An isoleucine on a helix of the target, a STAS/SEC14 domain-containing protein from Rhodospirillales, meets side chains from across the face of a 91-residue minibinder. Every structure and binding outcome here is computed rather than measured.

Target sequence: MNMSASGLNPKSDIQVEEVRTFRLKSGQPFAIIGHNPQERLITDFWFGNFETEENFRLVGSHVCEMLKTGAYSYWMPDMRHLTQSFYCSEDWLANDVFPRAVSAGLERKAVVLPPNRNLPAGFDSFGSASNAIRKITDHRVSGFHDLDRAYNWLFEDNLQAMTG

Starting binder: MNIKNYEKDEETARWLVENNTEENFAAFLEVQADKALEKGDYDLLEKLLRFLKRALEEVKAQYPEDSDEYADVDGFLFLIVLALMYVRSKK

The two are predicted to dock like this:
Amino acid sequence: MNMSASGLNPKSDIQVEEVRTFRLKSGQPFAIIGHNPQERLITDFWFGNFETEENFRLVGSHVCEMLKTGAYSYWMPDMRHLTQSFYCSEDWLANDVFPRAVSAGLERKAVVLPPNRNLPAGFDSFGSASNAIRKITDHRVSGFHDLDRAYNWLFEDNLQAMTG
Amino acid sequence: MNIKNYEKDEETARWLVENNTEENFAAFLEVQADKALEKGDYDLLEKLLRFLKRALEEVKAQYPEDSDEYADVDGFLFLIVLALMYVRSKK
Repeated sequence: MNMSASGLNPKSDIQVEEVRTFRLKSGQPFAIIGHNPQERLITDFWFGNFETEENFRLVGSHVCEMLKTGAYSYWMPDMRHLTQSFYCSEDWLANDVFPRAVSAGLERKAVVLPPNRNLPAGFDSFGSASNAIRKITDHRVSGFHDLDRAYNWLFEDNLQAMTG
Repeated sequence: MNIKNYEKDEETARWLVENNTEENFAAFLEVQADKALEKGDYDLLEKLLRFLKRALEEVKAQYPEDSDEYADVDGFLFLIVLALMYVRSKK
């Protein structure tokens, strides 16, 4: 399955192939892992409620197995439609997943968050905070409320190299 | 060395929780992170990030889990956790 913003923002026309759909016991999908191997991009799209920590970790573990191949440099979790906190897995993400991703060669991770209700669509409501976090992480981790901004940031080093 | 002890600064934490706007958190983070980065002080960065994590956890607890506000705070909290992971790797 190809996911695209074509027609609305050509610079963000992201082509992502579905790798695996994760479903609740009811059969309802709660997450989809996708990728674009040419761009070395891995994505995980979240929908609604994943119910259990085991379900959350199943998706994260699959992403880690894909990263371990060395085929991916960019990771974009899309949480715009996630309605459940992943708080219970916070330590696992911090102490296990992220170190493994960096060891596997991850260059950048961009989290796409729900739009800020108090700002127009397409604005980064965490602007100053995101700048500080980007400085702290040496420009390797950031968050955005807009898919186009997240995608453009993931690949900005390539754009800078083309202008140099 | 920055003399500020974030671990024990309950007055600032309370103020941030009681005045929990994106502008206030961002301004606090930007100013304090710049000071720590200027000195290359990753211990101070970790303390700052843990301080903000605690404040954001308290703010998040004020909102229903299915609210947009909870999700926004949770997203910011996730970014703080990721920054903390990075900072720990530099020590």

That isoleucine is target I136. The binder's helices 2 and 3 gather around it, while helix 4 crosses target strand residues V111 and V141 and reaches target Y87 and E90. Mutations are always in the binder, and each variant is made from, and compared with, the best design so far.

Which direction does binding move with Y86Q?

Result: Sharply downward, by prediction. Y86, on helix 4, lies against target I136, T137 and R140; with glutamine, the complex cannot be modelled reliably. A flexible amide probably cannot replace the ring's broad surface.

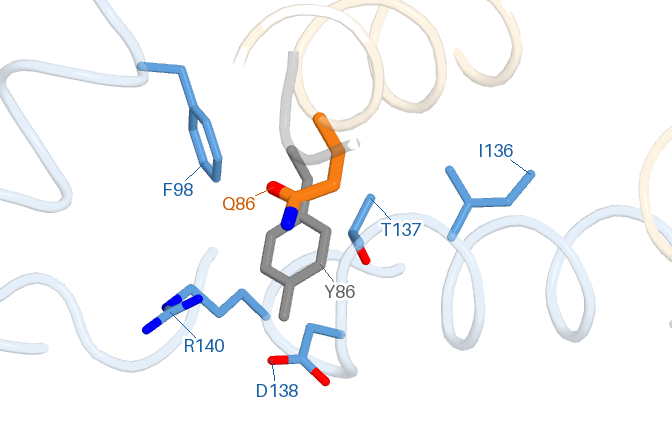
Y86Q near target I136, T137 and R140, with the old side chain gray, the new one orange and target residues blue. In every panel, a dashed line is a polar contact in that particular model; the discussion ignores those that don't recur across predictions.

Briefly: L45F, D68L, F76Y, Y86E and binding?

Result: They impair it severely in the prediction, leaving no trustworthy arrangement. Originally L45 meets target I136, D68 target R117, and F76 target F126 and A129. Losing the ring at 86 is again a suspect, though no mutation is isolated.

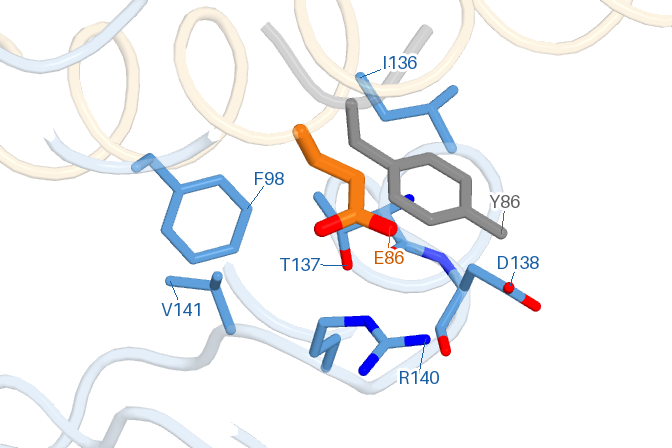
Y86E near target F98, I136 and R140.

For binding, is the A71N variant an upgrade or a downgrade?

Result: A predicted downgrade. A71, on helix 4, has no lasting target contact, and asparagine only grazes target R117. The contacts do not explain the decline.

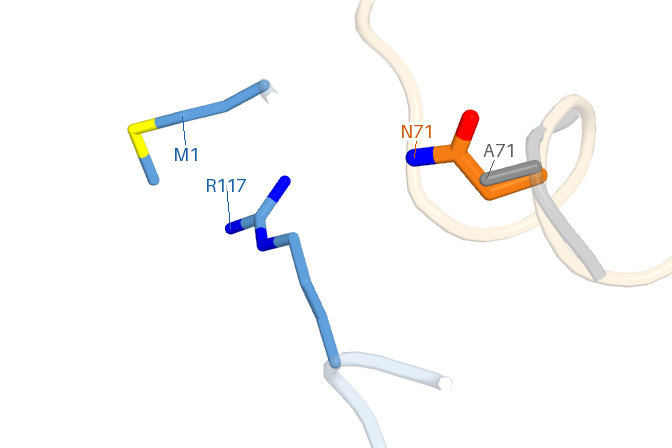
A71N near target R117, with the old binder overlaid on the new pose.

Is the L77A variant a weaker or stronger partner for the target?

Result: Weaker, as modelled. Leucine on helix 4 rests against target Y87, which alanine scarcely reaches, and binder M85 loses target F98. Shortening the side chain probably sacrifices useful nonpolar contact.

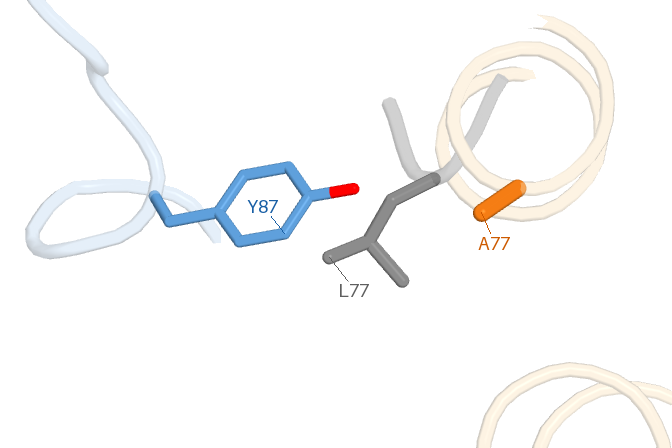
L77A beside target Y87.

Do N5E, D68E, D72T and V81T favor binding or disfavor it?

Result: They are expected to disfavor it. Position 5 stays uninvolved. On helix 4, position 68 shifts from target R117 to N118, T72 hydrogen-bonds to target N116, and T81 keeps valine's contact with target E90. However, binder L77 and M85 lose target Y87 and F98, respectively, which may outweigh the new bond.

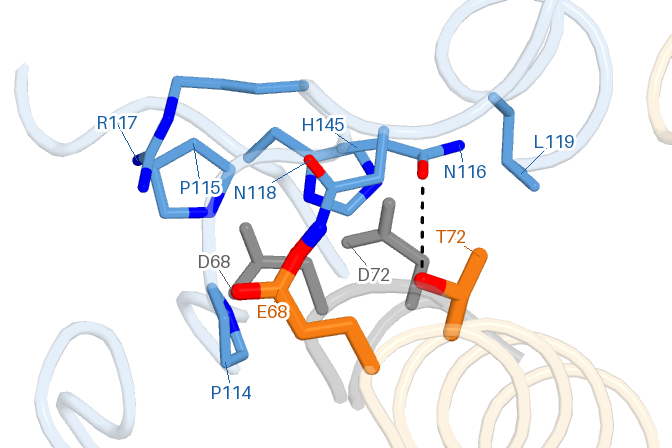
D72T and D68E near target N116, R117, N118 and L119.

Would adopting L45H, L49F, E57L and Y86F improve our hit?

Result: No, a computed setback. On helix 3, F49 makes fuller contact with target I136 and L57 reaches target Y87, but H45 and the unchanged L37 lose target I136. F86 retains only target T137. Thinner coverage of the isoleucine is a plausible cause.

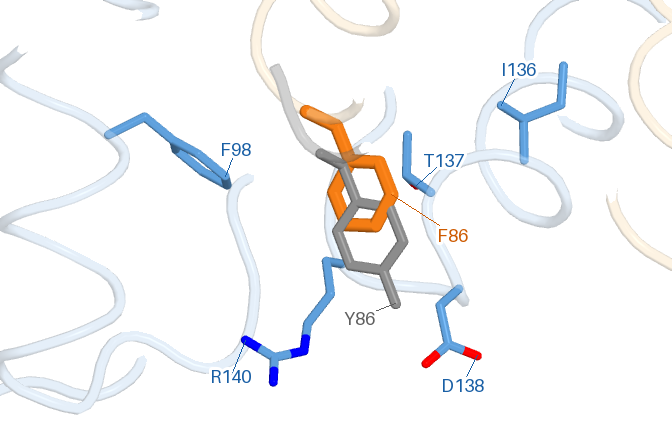
Y86F near target I136, T137 and R140.

Which way does K53A move binding?

Result: Downward, the prediction says. K53, on helix 3, forms a salt bridge with target E90, whereas alanine merely brushes target Y87. Other contacts shift too, but removing the glutamate's positive partner is the likely cost.

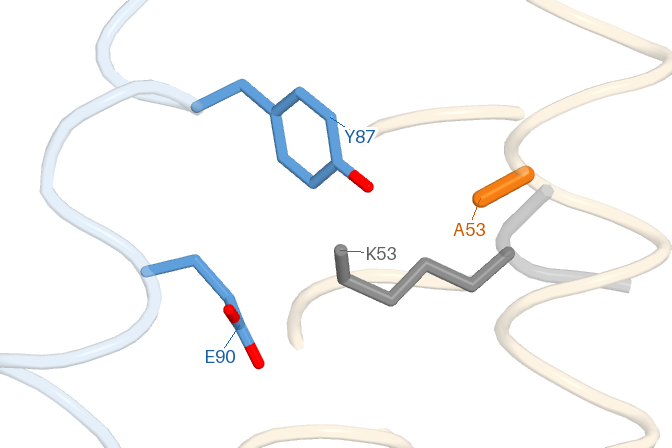
K53A near target Y87 and E90.

In short: A26G, L49F, E57L, E69D and binding?

Result: They impair predicted binding. On helix 2, G26 largely gives up alanine's contact with target S128 and A129. F49 engages target I136 as binder Y86 loses it; positions 57 and 69 stay uninvolved. Glycine may also loosen the helix, though its share is unknown.

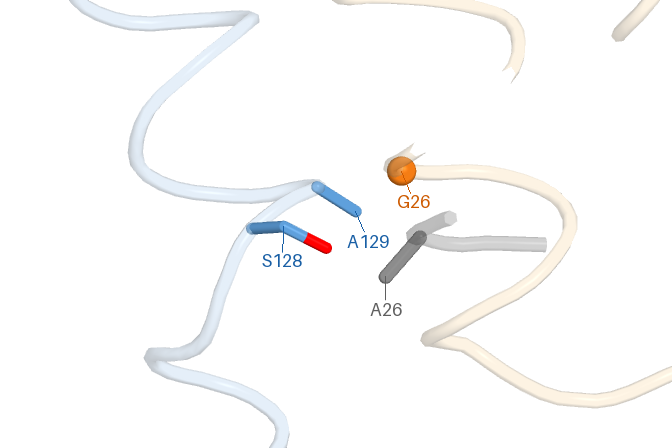
A26G beside target S128 and A129.

Is A33S an upgrade or a downgrade for binding?

Result: An upgrade, as computed. Serine on helix 2 sits against target I136 just as alanine does, while binder D74 gains contact with target Y87. Nothing clearly explains the hydroxyl's benefit. A33S is carried forward.

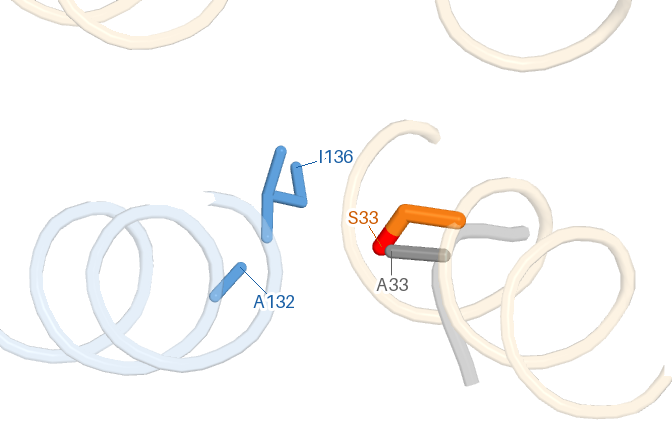
A33S near target A132 and I136.

Does L79F make a weaker or stronger partner?

Result: Weaker, by prediction. On helix 4, phenylalanine keeps leucine's contacts with target L113, F126, I133 and G143 and adds S130, but binder D74 loses target Y87. The ring may crowd a space that leucine already fills.

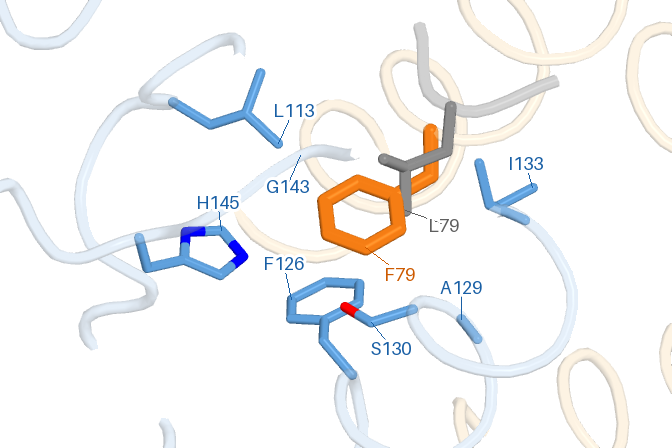
L79F among target L113, F126, S130, I133 and G143.

Does V81F favor binding or disfavor it?

Result: It favors it in the model. Valine on helix 4 touches target Y87 and E90; phenylalanine extends to target F86 and L93 as well, probably filling spare hydrophobic space. Binder R50 takes over the salt bridge to target E90 from K53. V81F joins A33S.

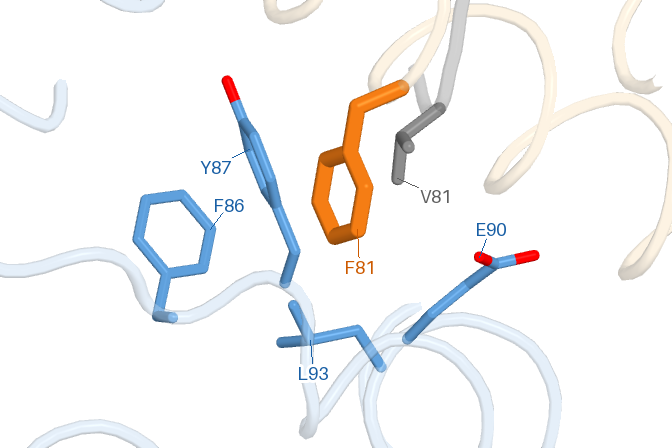
V81F among target F86, Y87, E90 and L93.

Would swapping the best design so far for its G75F variant improve our hit?

Result: No, the predicted change is lateral. Glycine on helix 4 hardly reaches target L113, while phenylalanine lies across target L113, G143, F144 and H145. The added surface brings no clear advantage, so G75 stays.

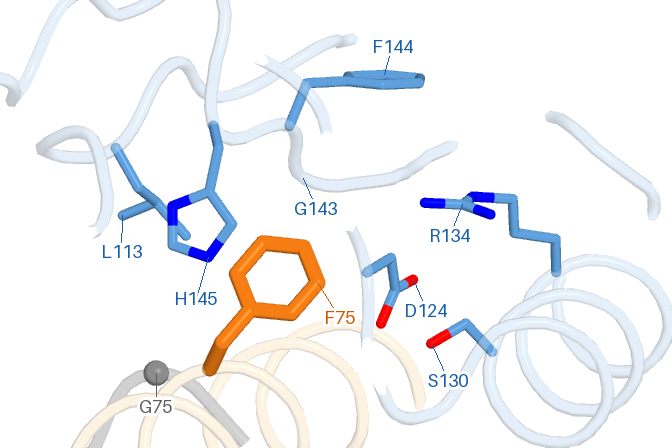
G75F near target L113, G143, F144 and H145.

Where does binding go with T21I, E30L, Y86F and V87A?

Result: Steeply downward in the calculation, with no dependable binding arrangement. Beforehand, T21 is uninvolved, E30 and V87 skim target A132 and I136, respectively, and Y86 engages target F98, I136, T137 and R140. Losing tyrosine's hydroxyl could matter, but this combination cannot establish that.

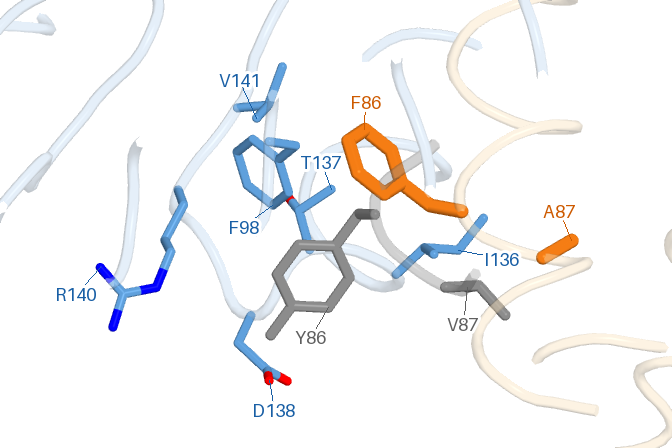
Y86F and V87A near target F98, I136, T137 and R140.

Briefly: A71M and binding?

Result: Essentially no predicted effect. Alanine now rests against target R117, whereas methionine only skims target P114 and R117. The longer side chain apparently finds no pocket, and A71 stays.

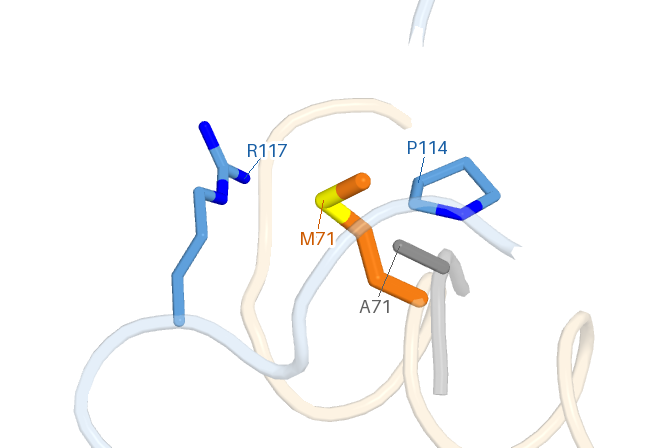
A71M near target P114 and R117.

For binding, is the E22K, S33P, E69K, L82P variant an upgrade or a downgrade?

Result: A major predicted downgrade, with no credible docking. E22 and E69 have little target contact to lose, but S33 meets target I136 and L82 covers target V111 and V141. Proline lacks the backbone hydrogen-bond donor that helices need, so it plausibly disrupts helices 2 and 4.

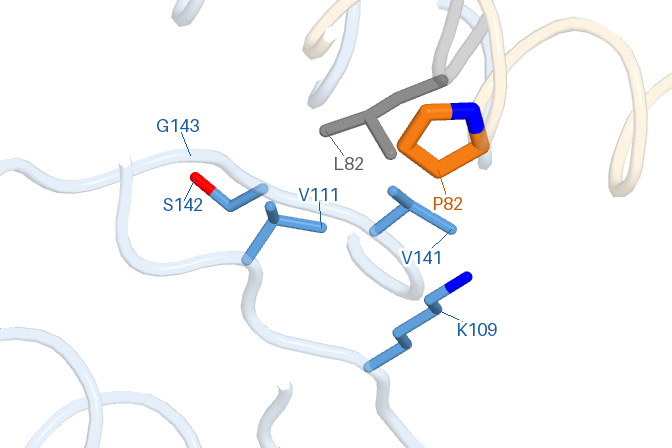
L82P near target V111 and V141.

Is the T21I variant a weaker or stronger partner?

Result: Weaker, according to the model. Neither side chain at this loop position holds on to the target. Binder D72 switches its hydrogen bond from target N118 to N116, but the contacts offer no clear explanation.

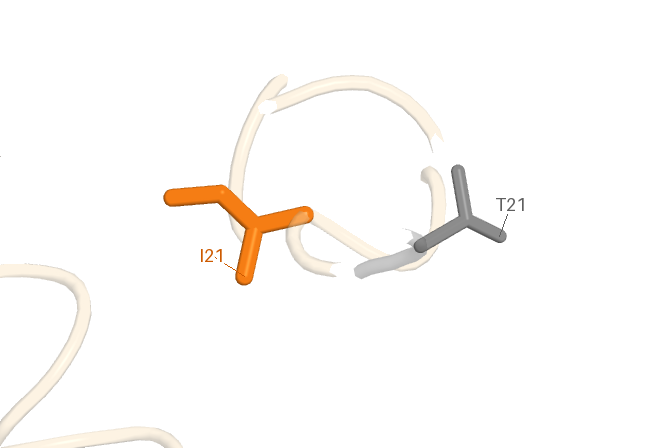
T21I, with the old binder overlaid on the new pose and no target residue close enough to draw.

Do E22D, L37I, Q62K and G75F favor binding or disfavor it?

Result: Computed binding is favored. On helix 2, D22 replaces a by now disengaged glutamate and hydrogen-bonds to the side chain of target S128 and the backbone of target S128 and A129. Short carboxylates suit such sites near a helix's start. I37 keeps leucine's contacts with target K135 and I136, position 62 stays uninvolved, and F75 spreads over target L113, D124 and G143 through H145. Since G75F alone is neutral, D22 is a plausible but unproven contributor. All four are carried forward.

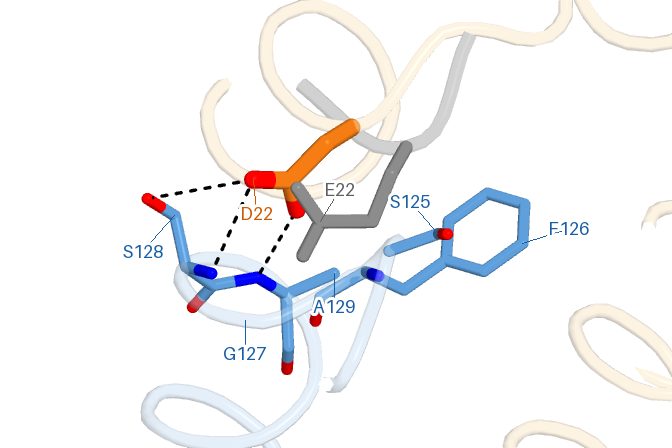
E22D near target F126, S128 and A129, with the old binder overlaid on the new pose.

Would taking on A26I, L29Y, L79N and F81Y improve our hit?

Result: No, a large predicted setback. I26 loses target A129, Y29 loses target A129 and I133, and binder D22 loses its bonds to target S128, suggesting that extra bulk displaces helix 2. N79 loses target S130 but gains target F123 and a hydrogen bond to target G143's backbone; Y81 loses target L93. Blame cannot be apportioned.

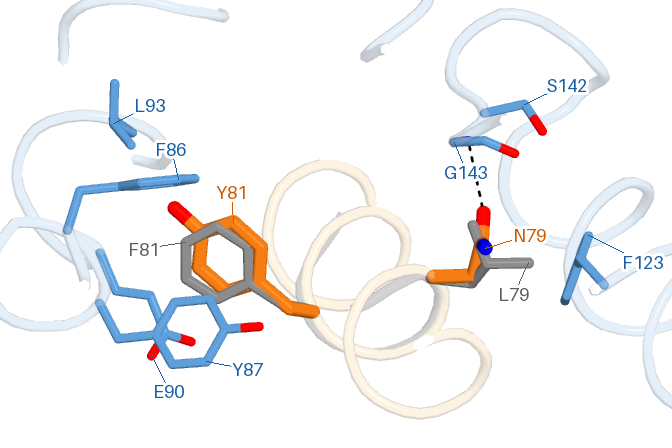
F81Y and L79N near target F86, Y87, E90, F123 and G143.

The best design overall carries E22D, A33S, L37I, Q62K, G75F and V81F. It is predicted to bind far better than the start, through a confidently modelled interface.

Final binder: MNIKNYEKDEETARWLVENNTDENFAAFLEVQSDKAIEKGDYDLLEKLLRFLKRALEEVKAKYPEDSDEYADVDFFLFLIFLALMYVRSKK

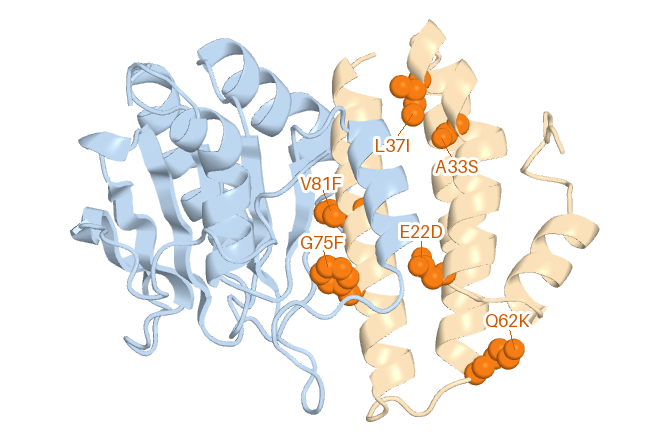
The final complex, with the target pale blue, the binder pale orange and side chains that differ from the start as orange spheres.

The predictions favor a largely hydrophobic helix 4: tyrosine at 86 against target I136, T137 and R140, phenylalanine at 81 beside target F86 and L93, and leucine at 77 and 79. Binder F76, F78, L82 and M85 complete that face. They also favor serine at 33 and aliphatic side chains at 37, 45 and 49 around target I136, a positive partner for target E90, and, less certainly, aspartate at 22 beside target S128. Phenylalanine at 75 is tolerated.

They argue against glutamine at 86, alanine at 53 or 77, asparagine at 71, phenylalanine at 79 and isoleucine at 21. On evidence from combined mutations only, they also discourage prolines in the contacting helices and extra bulk at 26 and 29.